Substitutions in an antibody Fv against Csm2

The target is the type III-A CRISPR-associated protein Csm2 from Sutterellaceae.

Target sequence: MANNTTSYASSALPKISLESDSSELYADTAEEAARCCRSTKCNKQAQLRRFYDELVMWHEKVFNKQTAEEQEKCFRELLPFIQMMRAKAAYAQSRDLIDQNFRDLFNNLIREVKSPKTLHAAKLFFEAFLGFEKYFESLNKRN

Starting Fv, numbered sequentially along each chain: VH: EVQLVESGGGLIQPGGSLRLSCAASGLDLEGRRIHWVRQAPGKGLEWVSVLAANGTPYYADSVKGRFTISRNNSKNTLYLQMNSLRAEDTAIYYCARKRLLSLRSWGQGTLVTVSS VL: DIQMTQSPSSVSASVGDRVTITCRASQGIGKYLAWYQQKPGKAPQLLIYAADELQSGVPPRFSGSGSGTDFTLTITSLQPEDFASYYCQQTYEEPPATFGGGTKVEIK

Co-folded model of the target and the binder:
Amino acid sequence: MANNTTSYASSALPKISLESDSSELYADTAEEAARCCRSTKCNKQAQLRRFYDELVMWHEKVFNKQTAEEQEKCFRELLPFIQMMRAKAAYAQSRDLIDQNFRDLFNNLIREVKSPKTLHAAKLFFEAFLGFEKYFESLNKRN
Amino acid sequence: EVQLVESGGGLIQPGGSLRLSCAASGLDLEGRRIHWVRQAPGKGLEWVSVLAANGTPYYADSVKGRFTISRNNSKNTLYLQMNSLRAEDTAIYYCARKRLLSLRSWGQGTLVTVSS
Amino acid sequence: DIQMTQSPSSVSASVGDRVTITCRASQGIGKYLAWYQQKPGKAPQLLIYAADELQSGVPPRFSGSGSGTDFTLTITSLQPEDFASYYCQQTYEEPPATFGGGTKVEIK
Repeated sequence: MANNTTSYASSALPKISLESDSSELYADTAEEAARCCRSTKCNKQAQLRRFYDELVMWHEKVFNKQTAEEQEKCFRELLPFIQMMRAKAAYAQSRDLIDQNFRDLFNNLIREVKSPKTLHAAKLFFEAFLGFEKYFESLNKRN
Repeated sequence: EVQLVESGGGLIQPGGSLRLSCAASGLDLEGRRIHWVRQAPGKGLEWVSVLAANGTPYYADSVKGRFTISRNNSKNTLYLQMNSLRAEDTAIYYCARKRLLSLRSWGQGTLVTVSS
Repeated sequence: DIQMTQSPSSVSASVGDRVTITCRASQGIGKYLAWYQQKPGKAPQLLIYAADELQSGVPPRFSGSGSGTDFTLTITSLQPEDFASYYCQQTYEEPPATFGGGTKVEIK
């Protein structure tokens, strides 16, 4: 059974830019990120979904506000807790639940969350990433 | 409607240098995984190089140290700088875009002939 | 590096025949395999990805199968336009993006 973390074509993660909100972000970039995070030992779907679910929770708290002004205020109040997810990734890595590639991807993603707009883009990116990760997981299975 | 057009091939003596170009339209090359693949006359396909989405280059052992892949984003053009050319580098060179674990868009190729 | 062994190297067949091309990986690659068609004087074109998924616009007479180490491309009723060379490619690890040696399909 091969360890695939260094055998995939790119150990270098794609650059993530949430301000552009381009179609490339939710397609080519998410696909490449998912490709880099393939693993036979860690990065299990259930573990990655926990990070996604928390991001969704913060997204819902912000976007349940009715005006853009209220959303911005709420976002600024919640930003420290959104950033604390990066510490949760470090802890998950220390327990071998995720590898360095996913930790770096996630840290880079959360670091780019600077406004309600980029929070929304981060949620959509992670959703696309999970879709590609699940697709690639389905290709790894053997009879 | 993605189009990739290679150019810059020609006849060159052993030890010489050439730069191949792959001009793209219908997609931006920035952020995309783009390969060079070559085919010697009458032979099969051989992978040469890839430029990963983040700009990291990788090379086949047979060309490592002699070939350099790069991209100019403002011109939407991928390059392959080929130095210290050998007779075994004679081939048609294609650029191809990877997506969903396959090479989905191919150029028509440019011929490089290395001969004295 | 994963080596891809493709057979036969060539086959002669008549219009309407069933043609089978095989590809074997030197180690398990799951369903990480693509098939390409290359007509004379033209660039390769994707036929099949993920071992058995037909690319859009590919006629249904083409099919792929296999997982792990053994893969098959089948043409169920050979047409004149199917005269071409066919290549498999492992897409499990990159670099390198290893190709099979190719199969030339000739129409009698």

All structures here are predicted, and each effect comes from comparing computed interfaces rather than from measurement.

1. After heavy G31->N + light Y92->L, the binder is predicted to bind tighter. Heavy G31 only grazes target D28, whereas asparagine hydrogen-bonds to the backbone of target K15. Light L92 keeps the backbone hydrogen bond to target R38 and adds one to target Y8. The pose also shifts, so neither substitution can be credited alone. This variant becomes the parent sequence.

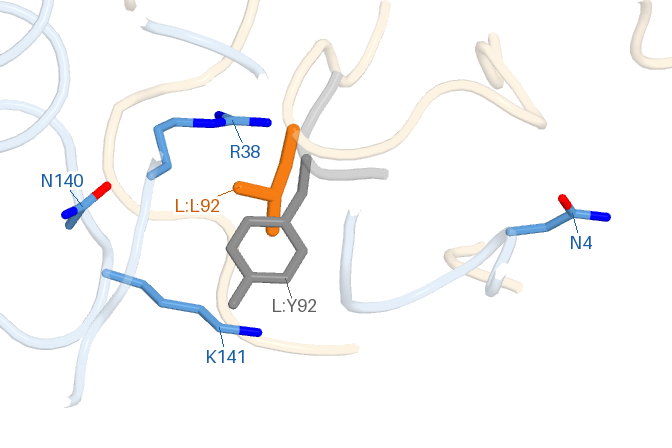
Light Y92->L near target R38, N140 and K141, with the old side chain gray, the new one orange and target residues blue. Throughout, dashed lines are the polar contacts of just the one model drawn; only those that persist from model to model count as bonds in the text.

2. If the binder is given heavy R32->H + heavy R99->G + light Y32->R, it is expected to bind the target far worse. No reliable pose emerges. In the parent, heavy R32 forms salt bridges with target E24 and D28, heavy R99 pairs with target E31, and light Y32 lies against target R38, L139 and N140. Removing positive charge from an acidic patch while adding it beside a target arginine plausibly harms both regions. The parent is kept.

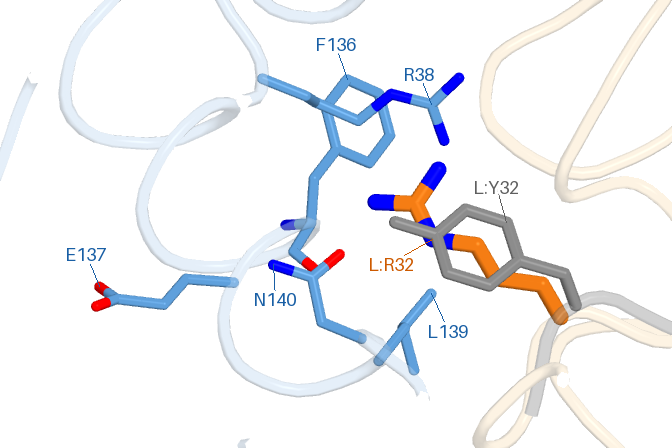
Light Y32->R, laid onto the parent's pose, with target R38, F136, L139 and N140.

3. All told, the heavy K98->H + light Y32->F + light L92->Y variant is predicted to bind more strongly. Histidine in CDR-H3 replaces a lysine whose charge sits close to target R35, probably easing repulsion. Light F32 gives up the tyrosine's hydrogen bonds but packs against target R38, F136, L139 and N140, a partly nonpolar surface suited to a ring. The restored light Y92 touches target T6 and retains the backbone bond to target R38. All three pass into the new parent sequence.

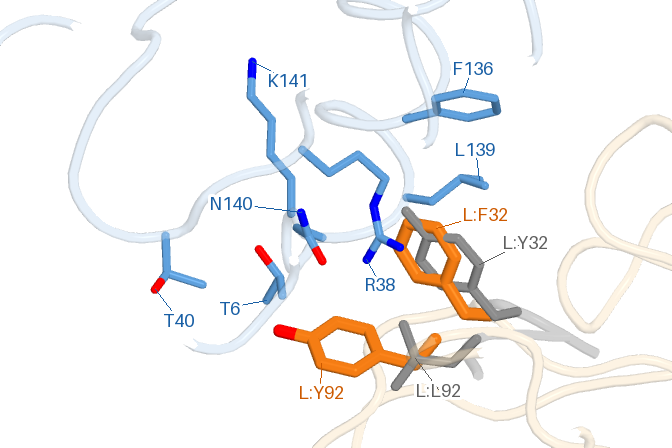
Light Y32->F + light L92->Y with target T6, R38, F136, L139 and N140.

4. After heavy N54->L + light F32->S, the binder is expected to bind much more loosely. In CDR-H2, leucine lies along target S11 and L13 to K15 but cannot make the asparagine's hydrogen bond to the target S11 backbone. Light S32 hydrogen-bonds to target R38, apparently a poor exchange for the ring's broad packing. Neither substitution is retained.

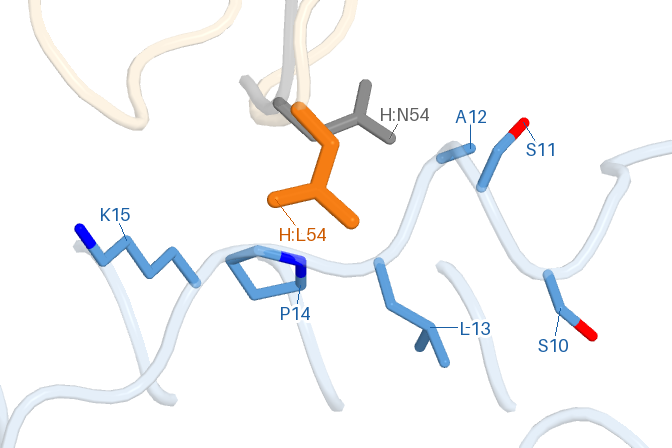
Heavy N54->L beside the target stretch from S10 to K15.

5. If the binder is given heavy R32->L + heavy N54->L, it is predicted to bind worse. Heavy L32 rests on target D28 without the arginine's salt bridges to target E24 and D28. Heavy L54 packs against target L13 and P14, again losing the bond to the target backbone. Each leucine withdraws a polar partner from polar target groups, which may explain the decline. The parent stands.

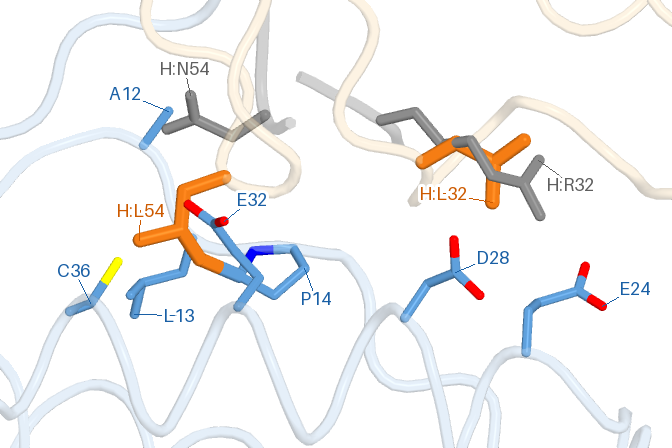
Heavy R32->L + heavy N54->L with target L13, P14, E24 and D28.

6. All told, the heavy R32->Y + heavy A53->I + light E94->Y variant is expected to bind more weakly. Heavy Y32 replaces the salt bridges with packing on target E24 and D28 and a hydrogen bond to the former. Heavy I53 keeps the alanine's contact with target P14 and also reaches target E32. In CDR-L3, light Y94 packs against and hydrogen-bonds to target R35, where glutamate made a backbone bond. Heavy R33 meanwhile switches its salt bridge from target E32 to E31. These contacts reveal no clear culprit, and the parent is unchanged.

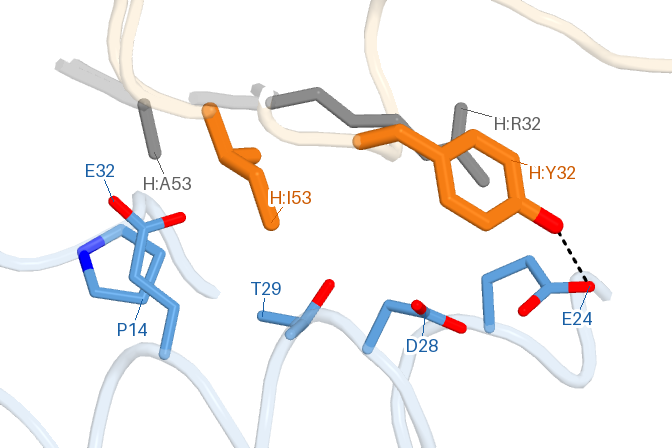
Heavy R32->Y + heavy A53->I with target P14, E24, D28 and E32.

7. After heavy Y58->S + heavy R99->L, the binder is predicted to bind more loosely. Heavy Y58 only brushes target Y8 and A12, and serine makes no lasting contact. The clearer loss is in CDR-H3, where leucine packs against target A27 and D28 but forfeits the arginine's salt bridges to target D28 and E31. That acidic helix face seems to prefer a positive partner. The variant is set aside.

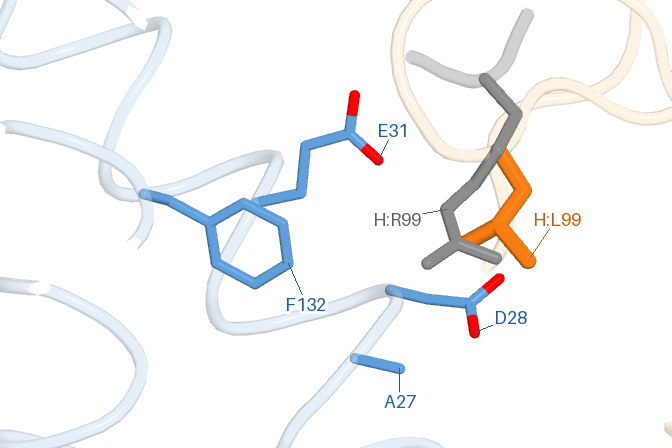
Heavy R99->L with target A27, D28, E31 and F132.

8. If the binder is given heavy R32->Y + heavy A53->I, it is expected to bind better. Tyrosine again covers target E24 and D28, its hydroxyl offering the polar partner that leucine lacks. Isoleucine packs against target P14 and E32 and bonds to the latter through its backbone. Closer packing may outweigh the arginine's lost salt bridges. Variant 6 differs only by light E94->Y, which is therefore unfavorable in that setting. This pair joins the parent sequence.

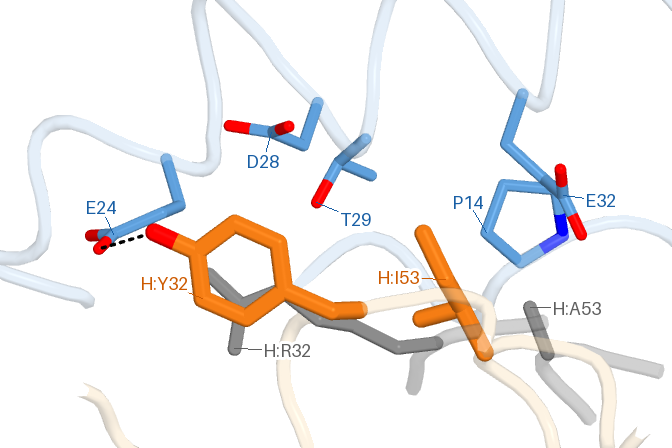
Heavy R32->Y + heavy A53->I beside target P14, E24, D28, T29 and E32.

9. All told, the heavy L101->N + light G30->E + light P95->F variant is predicted to bind far more weakly. It has no dependable pose. In the parent, heavy L101 packs against target F136 and bonds through its backbone to target E31, while light G30 and light P95 scarcely reach target L139 and Y8, respectively. Asparagine would suit the aromatic neighbor poorly, but replacing glycine and proline could also reshape the light loops. The parent remains.

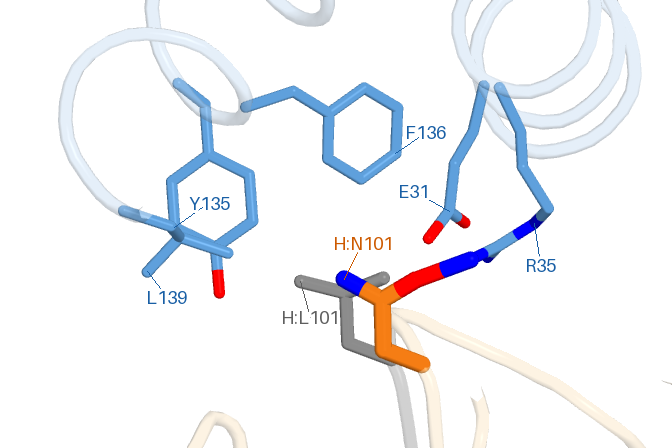
Heavy L101->N with target E31, Y135, F136 and L139.

10. After heavy L100->N + light F32->R + light A50->Y, the binder is expected to bind much more loosely. Again the pose is unresolved. The original residues cover a largely hydrophobic patch: heavy L100 meets target F132 and Y135, light F32 meets target R38, F136 and L139, and light A50 meets target L139. Polarity, charge and extra bulk could each disturb this fit. None is carried forward.

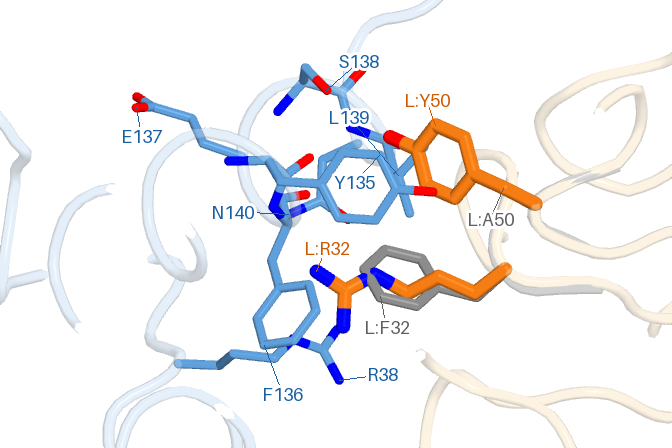
Light F32->R + light A50->Y, laid onto the parent's pose, with target R38, Y135, F136 and L139.

11. If the binder is given heavy L101->F + light F32->Y, it is predicted to bind far worse. Heavy F101 still touches target F136 and extends to target R35 and R38, but loses the backbone bond to target E31. Light Y32 regains hydrogen bonds to target N140 and the target F136 backbone. Since earlier parents tolerate that tyrosine, crowding by the phenylalanine is a reasonable, though unproven, explanation. The parent is retained.

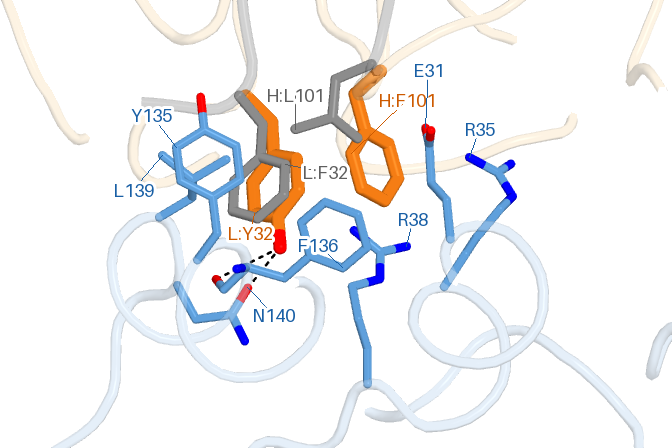
Heavy L101->F + light F32->Y with target E31, R35, R38, F136 and N140.

12. All told, the heavy R33->Y + light F32->S variant is expected to bind far more weakly. Tyrosine in CDR-H1 removes a like charge near target R35, packs against target E32 and R35, and bonds to the target A12 backbone, but sacrifices the salt bridge to target E32. Light S32 again trades ring packing for a hydrogen bond to target R38. Its presence in variant 4 as well suggests that serine is too small here. Both are discarded.

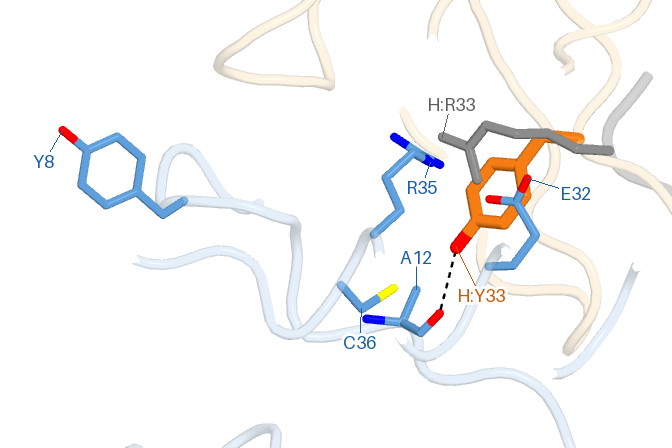
Heavy R33->Y with target A12, E32 and R35.

13. After heavy R33->V + heavy R99->Q, the binder is predicted to bind more loosely. The arginines form salt bridges with target E32 and D28, respectively. Valine barely reaches target E32, and glutamine only skims target D28 and E31. Neutral side chains appear to leave this acidic surface poorly matched, and the parent keeps its arginines.

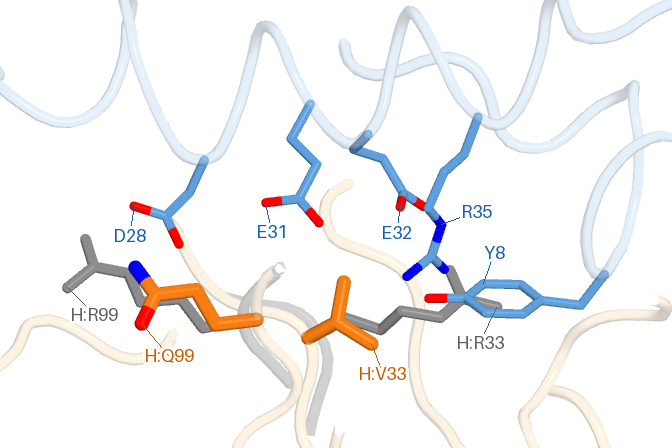
Heavy R33->V + heavy R99->Q with target D28, E31, E32 and R35.

14. If the binder is given heavy Y32->L + heavy R99->D + heavy L100->E, it is expected to bind far worse. Heavy L32 touches target D28 but loses the hydrogen bond to target E24. Heavy D99 replaces a salt bridge with negative charge close to target D28 and E31. Heavy E100 preserves the backbone bond to target E31 but abandons the packing on target F132 and Y135. Repulsion probably compounds the lost contacts. The parent stays.

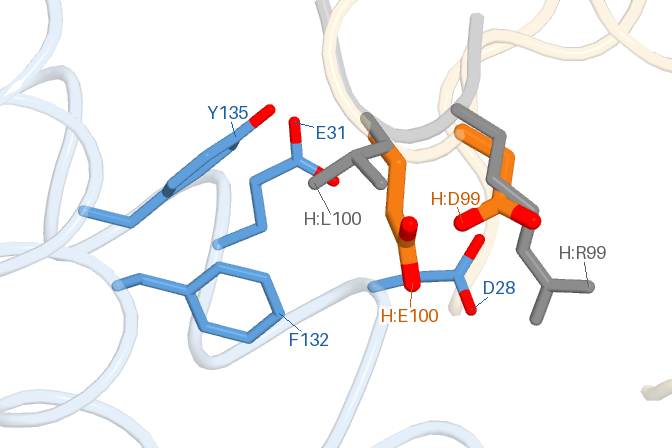
Heavy R99->D + heavy L100->E with target D28, E31, F132 and Y135.

15. All told, the heavy I34->L + light E94->Y variant is predicted to bind more strongly. Light Y94 exchanges the glutamate's salt bridge to target R35 for a side-chain hydrogen bond while still packing against it. Heavy 34 makes no lasting target contact with either side chain, yet it is the only difference from the less favored variant 6. It may act indirectly by adjusting the loops, as heavy A52 and Y58 gain contacts with target A12 and S11, respectively. This becomes the parent sequence.

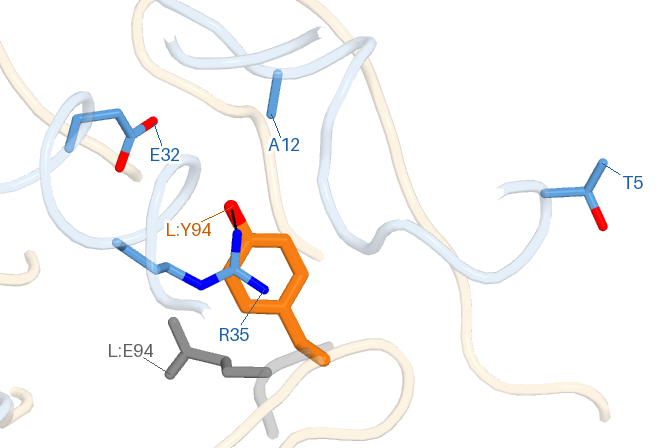
Light E94->Y with target A12, E32 and R35.

16. After heavy L100->H + light Y94->M, the binder is expected to bind much more loosely. Heavy H100 packs against and hydrogen-bonds to target E31, where leucine bonded through its backbone. Light M94 hardly touches target R35, losing the tyrosine's packing and hydrogen bond. That loss may contribute, although every variant replacing heavy L100 also fares badly. The parent is kept.

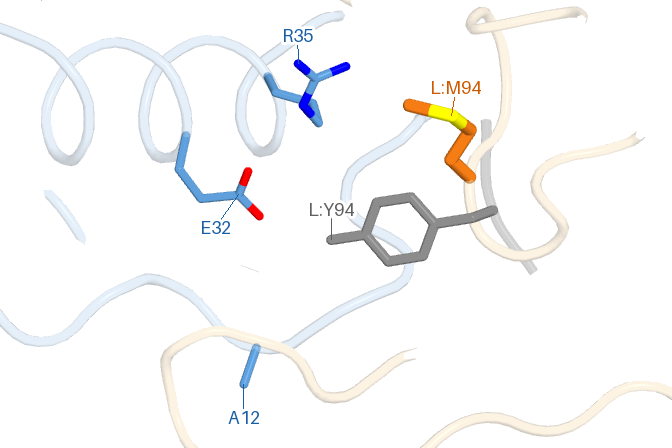
Light Y94->M with target A12, E32 and R35.

Variant 15 is the best overall, with a confidently modelled interface and much stronger predicted binding than the starting Fv. It carries heavy G31->N + R32->Y + I34->L + A53->I + K98->H and light Y32->F + E94->Y.

Final sequence: VH: EVQLVESGGGLIQPGGSLRLSCAASGLDLENYRLHWVRQAPGKGLEWVSVLAINGTPYYADSVKGRFTISRNNSKNTLYLQMNSLRAEDTAIYYCARHRLLSLRSWGQGTLVTVSS VL: DIQMTQSPSSVSASVGDRVTITCRASQGIGKFLAWYQQKPGKAPQLLIYAADELQSGVPPRFSGSGSGTDFTLTITSLQPEDFASYYCQQTYEYPPATFGGGTKVEIK

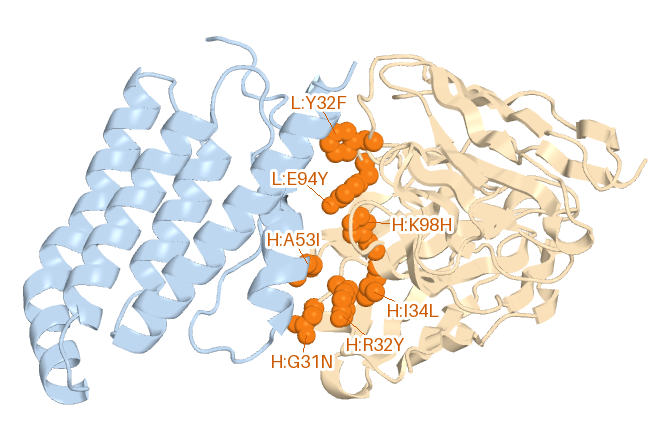
The final complex, with the target pale blue, the binder pale orange and side chains that differ from the start as orange spheres.

Although most substitutions are tested only in combination, the predictions favor a consistent pattern. Along the target's acidic helix, they favor arginine at heavy 33 and 99 for target E32 and D28, tyrosine at heavy 32 for target E24, and isoleucine at heavy 53 for packing. Heavy N54 supplies hydrogen bonds to the target backbone at S11 and L13, and heavy H98 reaches target E31 without lysine's full charge near target R35.

The hydrophobic patch at target Y135, F136 and L139 is best served by leucines at heavy 100 and 101, phenylalanine at light 32 and a small residue at light 50. Tyrosine at light 94 suits target R35, but is favored only alongside heavy L34. The predictions disfavor neutral or acidic replacements for heavy R33 or R99, leucine at heavy 32 or 54, serine or arginine at light 32, and polar or bulkier residues in place of the CDR-H3 leucines.